Client: The target is the Phage Tail Collar Domain protein from Burkholderiaceae.

Target sequence: MDDAYIGEIRMFSFGWAPKGWMLCQGQPLQIAHFQALFALIGNFYGGDGTSTFQLPNLTPMPVAGGGANEKPYPPMNFAICINGIFPSRD

Starting minibinder: DDDDELEALAELLEDNGGSIAEVLKLLRSNLKVIEEAKEIIKKYPGKKSRKKHLKQINKIIKFLKKRIKVVKKVERRERRRRRQ

Modelled complex:
């Protein structure tokens, strides 16, 4: 069962977005091709709002830390679901 | 003109089978995920990297809050219409 909604943001500990997701790296998208996603997030992240909009932009974070008595910080990447269920009633 | 955009958004959400309440739930869930990530970033080593990522994440938080307000405005207008 697909539990992912269009526009859902999740953190991933690997450098790839799963099928149906895109990494949030500020890339422009065509509104005509992503109308449902545009309805959910608008163009607040960028784009001209008439033909393009942009995804949120968060630079991937690599593994860091792990010094003495410190737990290393895992890599952190954000992706947004582009193929999923539109948030619907029940 | 802003009211016309809210009407168009309401129609687009409804036409996709969407629920304004479920859209708000999604946006608030996204905000929670991003706010949790912010707390992780605050503990990251490396001052320049931390500053860069906090700037980016704070911008995302700001925009999510703005979108939530827009959708709440649509919800209030739709409730008034049903009472008329």
């Amino acid at each position: 069962m697909d539990d992912a909604y269009i526009g859902e943001i999740r953190m991933f500990s690997f450098g790839w977005a799963p099928k149906g997701w895109m990494l949030c790296q500020g890339q422009p998208l065509q509104i005509a091709h992503f109308q449902a996603l545009f309805a959910l997030i608008g163009n607040f992240y960028g784009g001209d709002g008439t033909s393009t909009f942009q995804l949120p932009n968060l630079t991937p974070m690599p593994v860091a830390g792990g010094g003495a008595n410190e737990k290393p910080y895992p890599p952190m990447n954000f992706a947004i679901c582009i193929n999923g269920i539109f948030p619907s009633r029940d | 003109d802003d009211d016309d955009e809210l009407e168009a958004l309401a129609e687009l959400l409804e036409d996709n089978g969407g629920s304004i309440a479920e859209v708000l739930k999604l946006l608030r869930s996204n905000l929670k995920v991003i706010e949790e990530a912010k707390e992780i970033i605050k503990k990251y080593p490396g001052k320049k990297s931390r500053k860069k990522h906090l700037k980016q994440i704070n911008k995302i938080i700001k925009f999510l809050k703005k979108r939530i307000k827009v959708v709440k405005k649509v919800e209030r207008r739709e409730r008034r219409r049903r009472r008329q």

Consultant: Every structure and binding effect here is predicted by computation, not measured.

Client: The first step is R67V. The binder's Arg67 hydrogen-bonds to the target backbone at Ala39 and Leu40, and touches Ile41 and Phe44. What happens?

Consultant: Predicted binding is much weaker. Valine keeps only the target's Phe44, and losing the hydrogen bonds probably hurts. The starting design remains the running best.

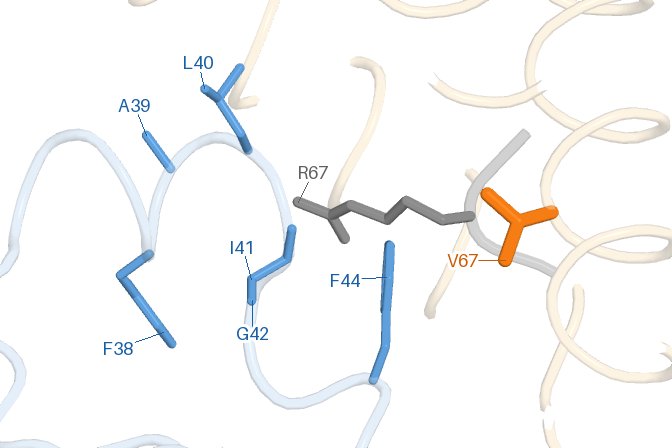
R67V beside target Ala39, Leu40 and Phe44, with the old side chain gray, the new one orange and target residues blue. In every panel, a dashed line is a polar contact in that particular model; the discussion ignores those that don't recur across predictions.

Client: What about L9I+Y44F+Q56K? The binder's Leu9 grazes target Ala39, Tyr44 lies against Met61, Ala64 and Tyr73 and hydrogen-bonds to Pro62's backbone, and Gln56 hydrogen-bonds to Thr59.

Consultant: Predicted affinity decreases. Without a hydroxyl, the binder's Phe44 loses that hydrogen bond, while Lys56 keeps only the bond to target Thr59's backbone. Either loss could matter.

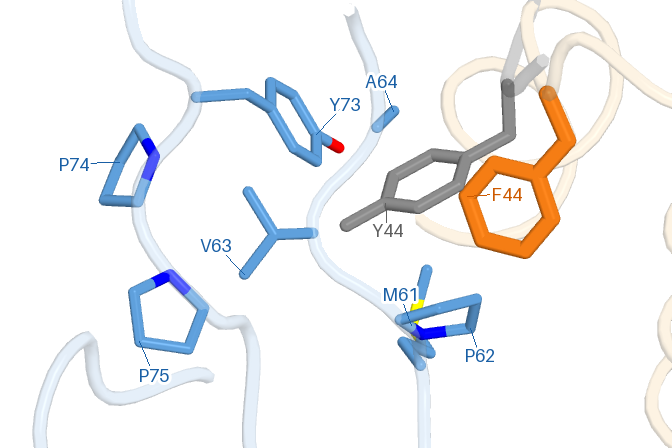
Y44F with target Met61, Pro62, Ala64 and Tyr73.

Client: Next is G18W+H53M+I57L. The binder's Gly18 skims the target's Phe86 loop, His53 hydrogen-bonds to Thr59's backbone, and Ile57 touches Leu58.

Consultant: This is predicted to bind far more weakly. Tryptophan and methionine add contacts, but the binder's Met53 cannot replace the hydrogen bond and Leu57 hardly reaches the target. Extra bulk apparently fails to compensate.

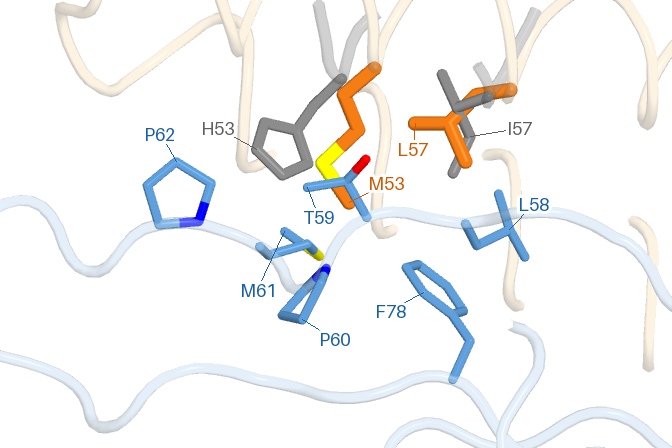
H53M and I57L with target Leu58, Thr59 and Met61.

Client: And G17L+L26R+K52L+I60M? The binder's Gly17 brushes target Pro87 to Arg89, Leu26 touches Gly7, Glu8, Leu40 and Pro87, Lys52 meets Thr59, and Ile60 covers Tyr45, Pro56 and Leu58.

Consultant: Predicted binding is about unchanged, so none is kept. The binder's Leu17 reaches target Ala36, Ala39 and Leu40, and Arg26 hydrogen-bonds to Ile6's backbone, but Leu52 loses Thr59 and Met60 loses Leu58. Gains and losses may cancel.

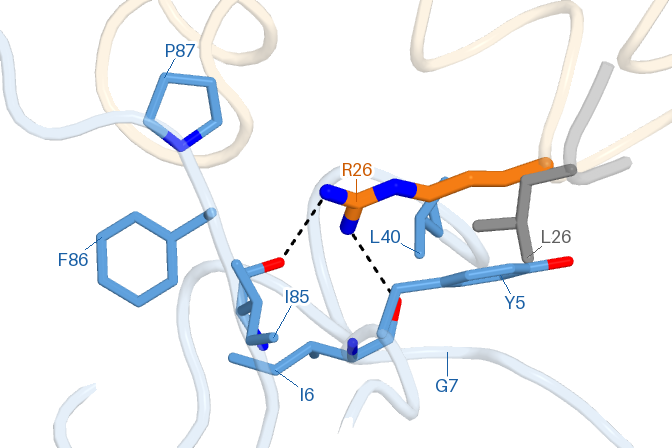
L26R with target Tyr5, Ile6, Leu40 and Pro87.

Client: How does E14D+I34F+I40Y+I57H fare? The binder's Glu14 has no lasting contact, and the isoleucines touch target Phe78, Met76 and Leu58, respectively.

Consultant: The predicted effect is negative. The binder's Phe34 shifts to target Ile9 and Leu58, Tyr40 to Met61, and His57 to Phe78. This hydrophobic patch may suit aliphatic side chains better than rings.

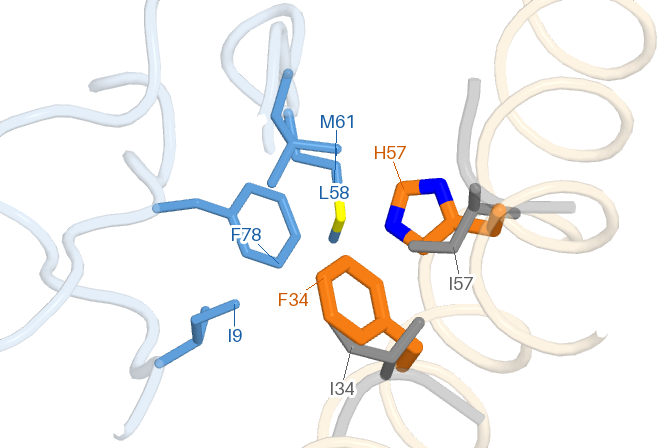
I34F and I57H with target Ile9, Leu58 and Phe78.

Client: Then comes G46D, at a binder loop glycine with no steady target contact.

Consultant: It is predicted to boost binding and becomes the running best. Aspartate makes no steady contact either, though the binder's Arg67 now rests against target Leu40. The contacts leave the gain unexplained.

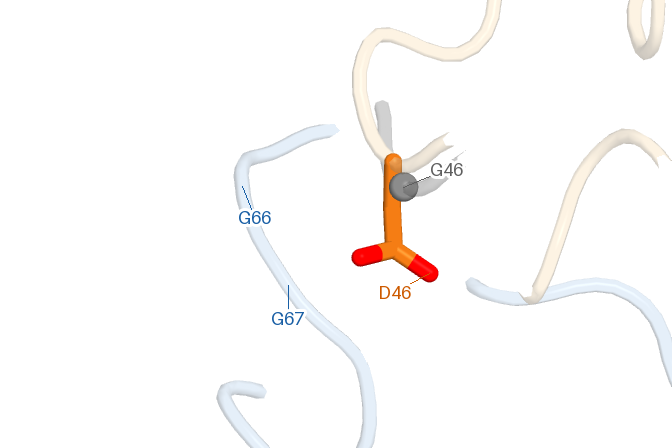
G46D near target Gly66 and Gly67.

Client: What about G18A, where the binder's glycine only skims target Phe86, Pro87 and Ser88?

Consultant: Predicted affinity hardly moves, and the running best stands. The methyl group meets the target's Phe86, but the binder's Leu13 loses that same ring, perhaps an even trade.

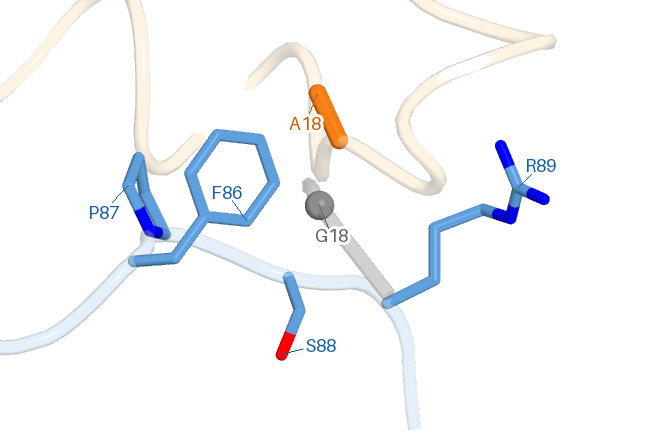
G18A with target Phe86 through Arg89.

Client: Now A21S+A37G+R67L. The binder's Ala21 has no regular partner, Ala37 touches target Phe78, and Arg67 still hydrogen-bonds to the Ala39 and Leu40 backbone.

Consultant: Predicted binding is weaker. The binder's Gly37 barely reaches the target, and Leu67 holds only target Phe44. As with valine, the missing hydrogen bonds are a plausible cause, though not an isolated one.

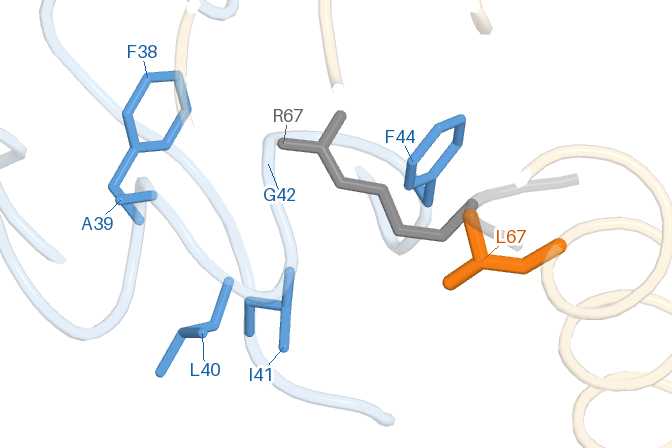
R67L with target Ala39, Leu40, Ile41 and Phe44.

Client: And L13D+G17W+P45L+H53F? The binder's Leu13 touches target Phe86, Gly17 and Pro45 graze Ser88 and Gly65, and His53 lies against Thr59 and Met61.

Consultant: The predicted effect is strongly negative. The model cannot place this binder with confidence, so new contacts are unknown. A charge beside the target's Phe86 could be responsible, as could the added bulk.

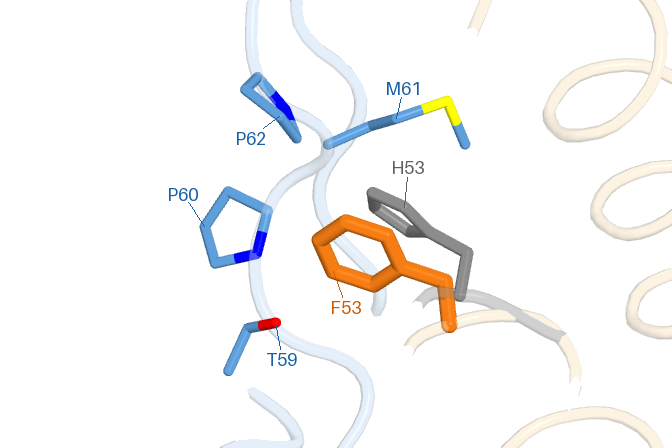
H53F with target Thr59 through Pro62.

Client: The next step is L9Q+L13K+K52R+F63Y. In order, those binder residues touch target Ala39, Phe86, Thr59, and the Phe44 and Tyr45 rings.

Consultant: Predicted affinity decreases sharply. The binder's Tyr63 adds a hydrogen bond to target Ile41's backbone, but Gln9 and Lys13 lose their partners and Arg52 nearly does. Polar replacements for the leucines may loosen the first helix from its hydrophobic footing.

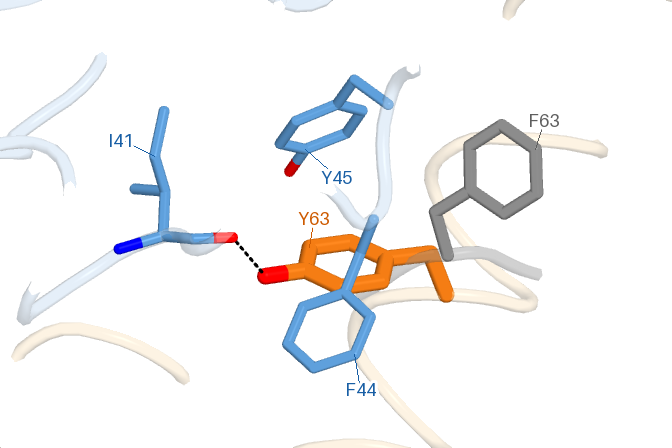
F63Y with target Ile41, Phe44 and Tyr45.

Client: What does Q56K do alone? The binder's Gln56 touches target Leu58 and hydrogen-bonds to both the backbone and side chain of Thr59.

Consultant: It is predicted to diminish binding. Lysine only touches the target's Asn57. Glutamine's amide can both donate and accept hydrogen bonds, which probably suits Thr59 better than a longer side chain that only donates.

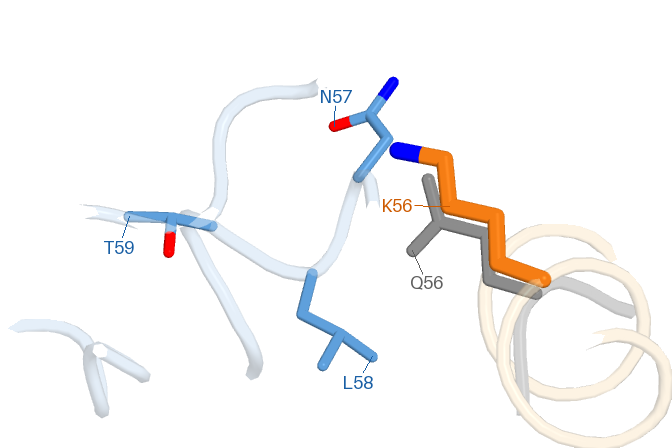
Q56K with target Asn57, Leu58 and Thr59.

Client: How about L12R+G18A+E22K+I34L? The binder's Leu12 touches target Ala39, Gly18 skims the Phe86 loop, Glu22 meets Pro87 and Ser88, and Ile34 contacts Phe78.

Consultant: This is predicted to bind more tightly and becomes the running best. The binder's Arg12 hydrogen-bonds to the target backbone at Phe38 and Ala39. Lys22 bonds to Ser88's backbone and forms a salt bridge with Asp90, Ala18 touches Phe86 and bonds to Arg89, and Leu34 keeps Phe78. G18A was neutral alone, so the others probably contribute, perhaps through their new polar contacts.

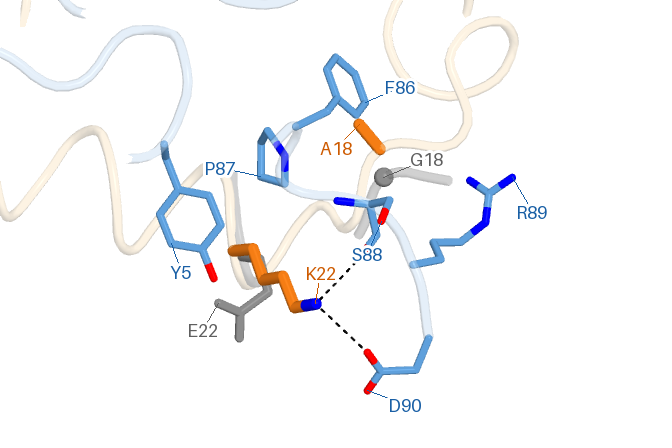
E22K and G18A with target Phe86, Ser88, Arg89 and Asp90.

Client: Then N16D+G17E+N30I+K43Y. The binder's Asn16 touches target Ala39 and Phe86, Gly17 and Lys43 bond through their backbones to Arg89 and Tyr73, and Asn30 hydrogen-bonds to the Gly7 and Ile9 backbone.

Consultant: Predicted affinity decreases. The binder's Glu17 keeps its bond, but Asp16 loses target Ala39, and Ile30 and Tyr43 retain only packing. Isoleucine's side chain cannot hydrogen-bond to the target's strand, which may explain part of the loss.

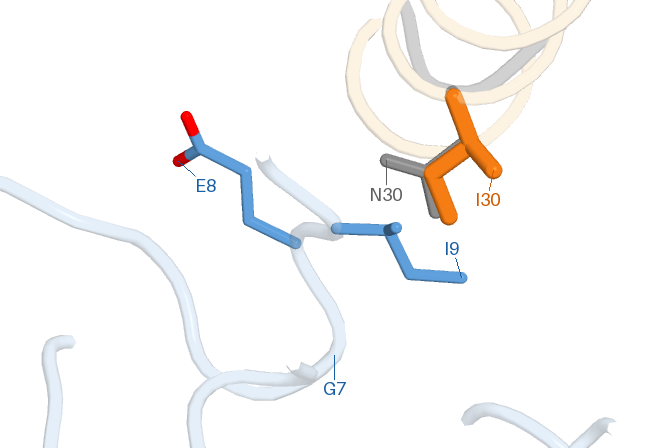
N30I with target Gly7, Glu8 and Ile9.

Client: And S19D? The binder's Ser19 touches target Arg89 and pairs backbone to backbone with Pro87.

Consultant: The predicted effect is neutral, so serine stays. Aspartate keeps both contacts without forming a salt bridge to the target's Arg89. The backbone seems to do the work here.

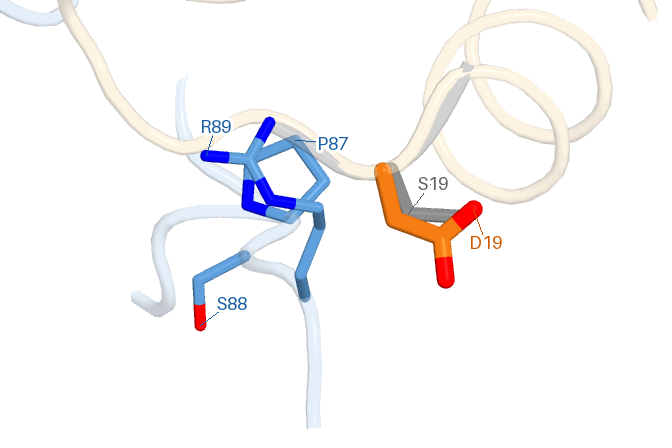
S19D with target Pro87, Ser88 and Arg89.

Client: What about S29K+A37G+R67L? The binder's Ser29 has no stable contact, Ala37 touches target Phe78, and Arg67 now touches Phe44 and hydrogen-bonds to Ile41's backbone.

Consultant: Predicted binding is stronger, making this the running best. The binder's Lys29 forms a salt bridge with target Glu8, Leu67 lies against Ile41 and Phe44, and Gly37 makes little contact. A37G+R67L earlier accompanied a loss, so the salt bridge is a likely contributor. The background differs too: the binder's Arg12 has taken over bonding to target Ala39, perhaps making Arg67 dispensable.

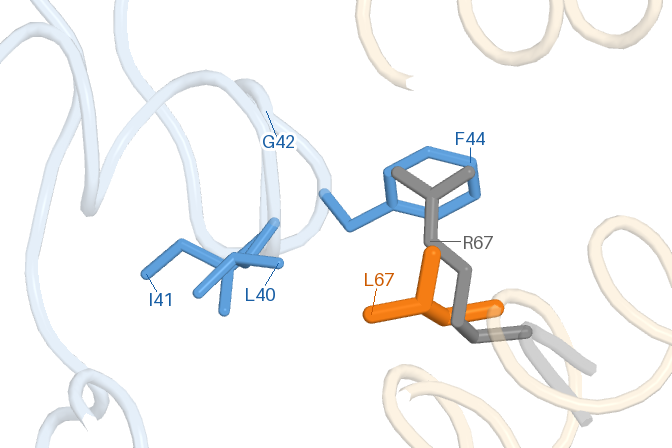
R67L with target Leu40, Ile41, Gly42 and Phe44.

Client: And N16M, where the binder's asparagine touches target Ala39 and Phe86?

Consultant: Predicted affinity is essentially the same, so asparagine stays. Methionine also reaches the target's Ala36, but the binder's Arg12 loses its hydrogen bond to target Phe38, possibly offsetting that.

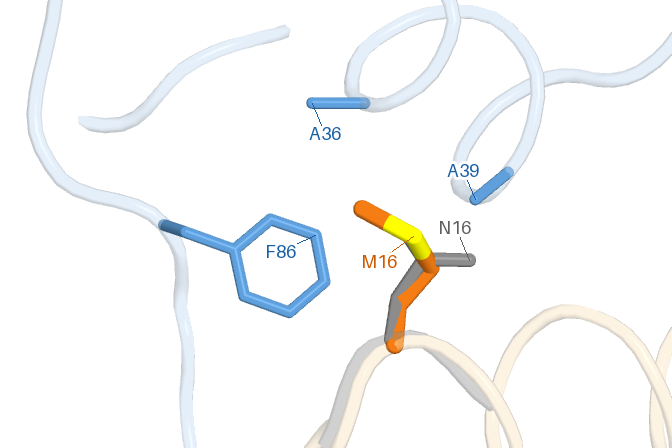
N16M with target Ala36, Ala39 and Phe86.

Client: Which design is best overall?

Consultant: The one carrying L12R+G18A+E22K+S29K+I34L+A37G+G46D+R67L. It is predicted to bind far more tightly than the start, with a confidently modelled interface.

Final sequence: DDDDELEALAERLEDNGASIAKVLKLLRKNLKVLEEGKEIIKKYPDKKSRKKHLKQINKIIKFLKKLIKVVKKVERRERRRRRQ

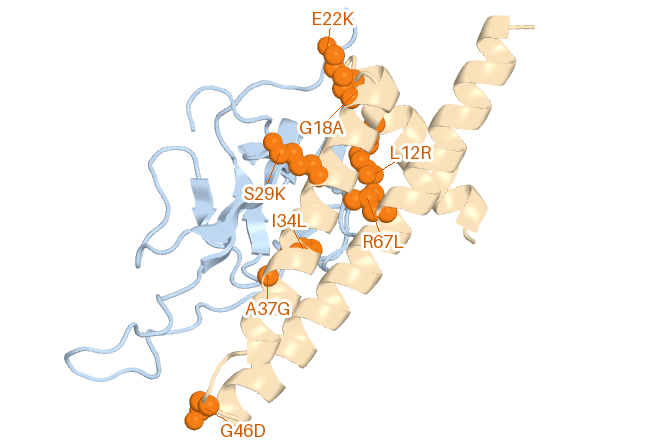
The final complex, with the target pale blue, the binder pale orange and side chains that differ from the start as orange spheres.

Client: What does this target want from a binder?

Consultant: The predictions favor hydrophobic packing framed by specific polar contacts. Aliphatic residues at binder positions 34, 40, 41, 57 and 60 cover the target's Leu58, Met61, Met76 and Phe78, while binder Phe63 and Leu67 meet target Tyr45 and Phe44.

They favor hydrogen-bonding side chains too. The clearest case is binder Gln56 at target Thr59, with Asn30, Tyr44 and His53 supported only by combined substitutions. The improved designs also place binder Lys22 and Lys29 opposite target Asp90 and Glu8, and an arginine against the target backbone near Ala39. Binder Asp46 is favored for unclear reasons, while positions 16 and 19 tolerate some change.

The predictions argue against trading hydrogen bonds for bulk, crowding the hydrophobic patch with rings, making the binder's Leu9 and Leu13 polar, or removing its Arg67 while nothing else bonds to the target backbone near Ala39.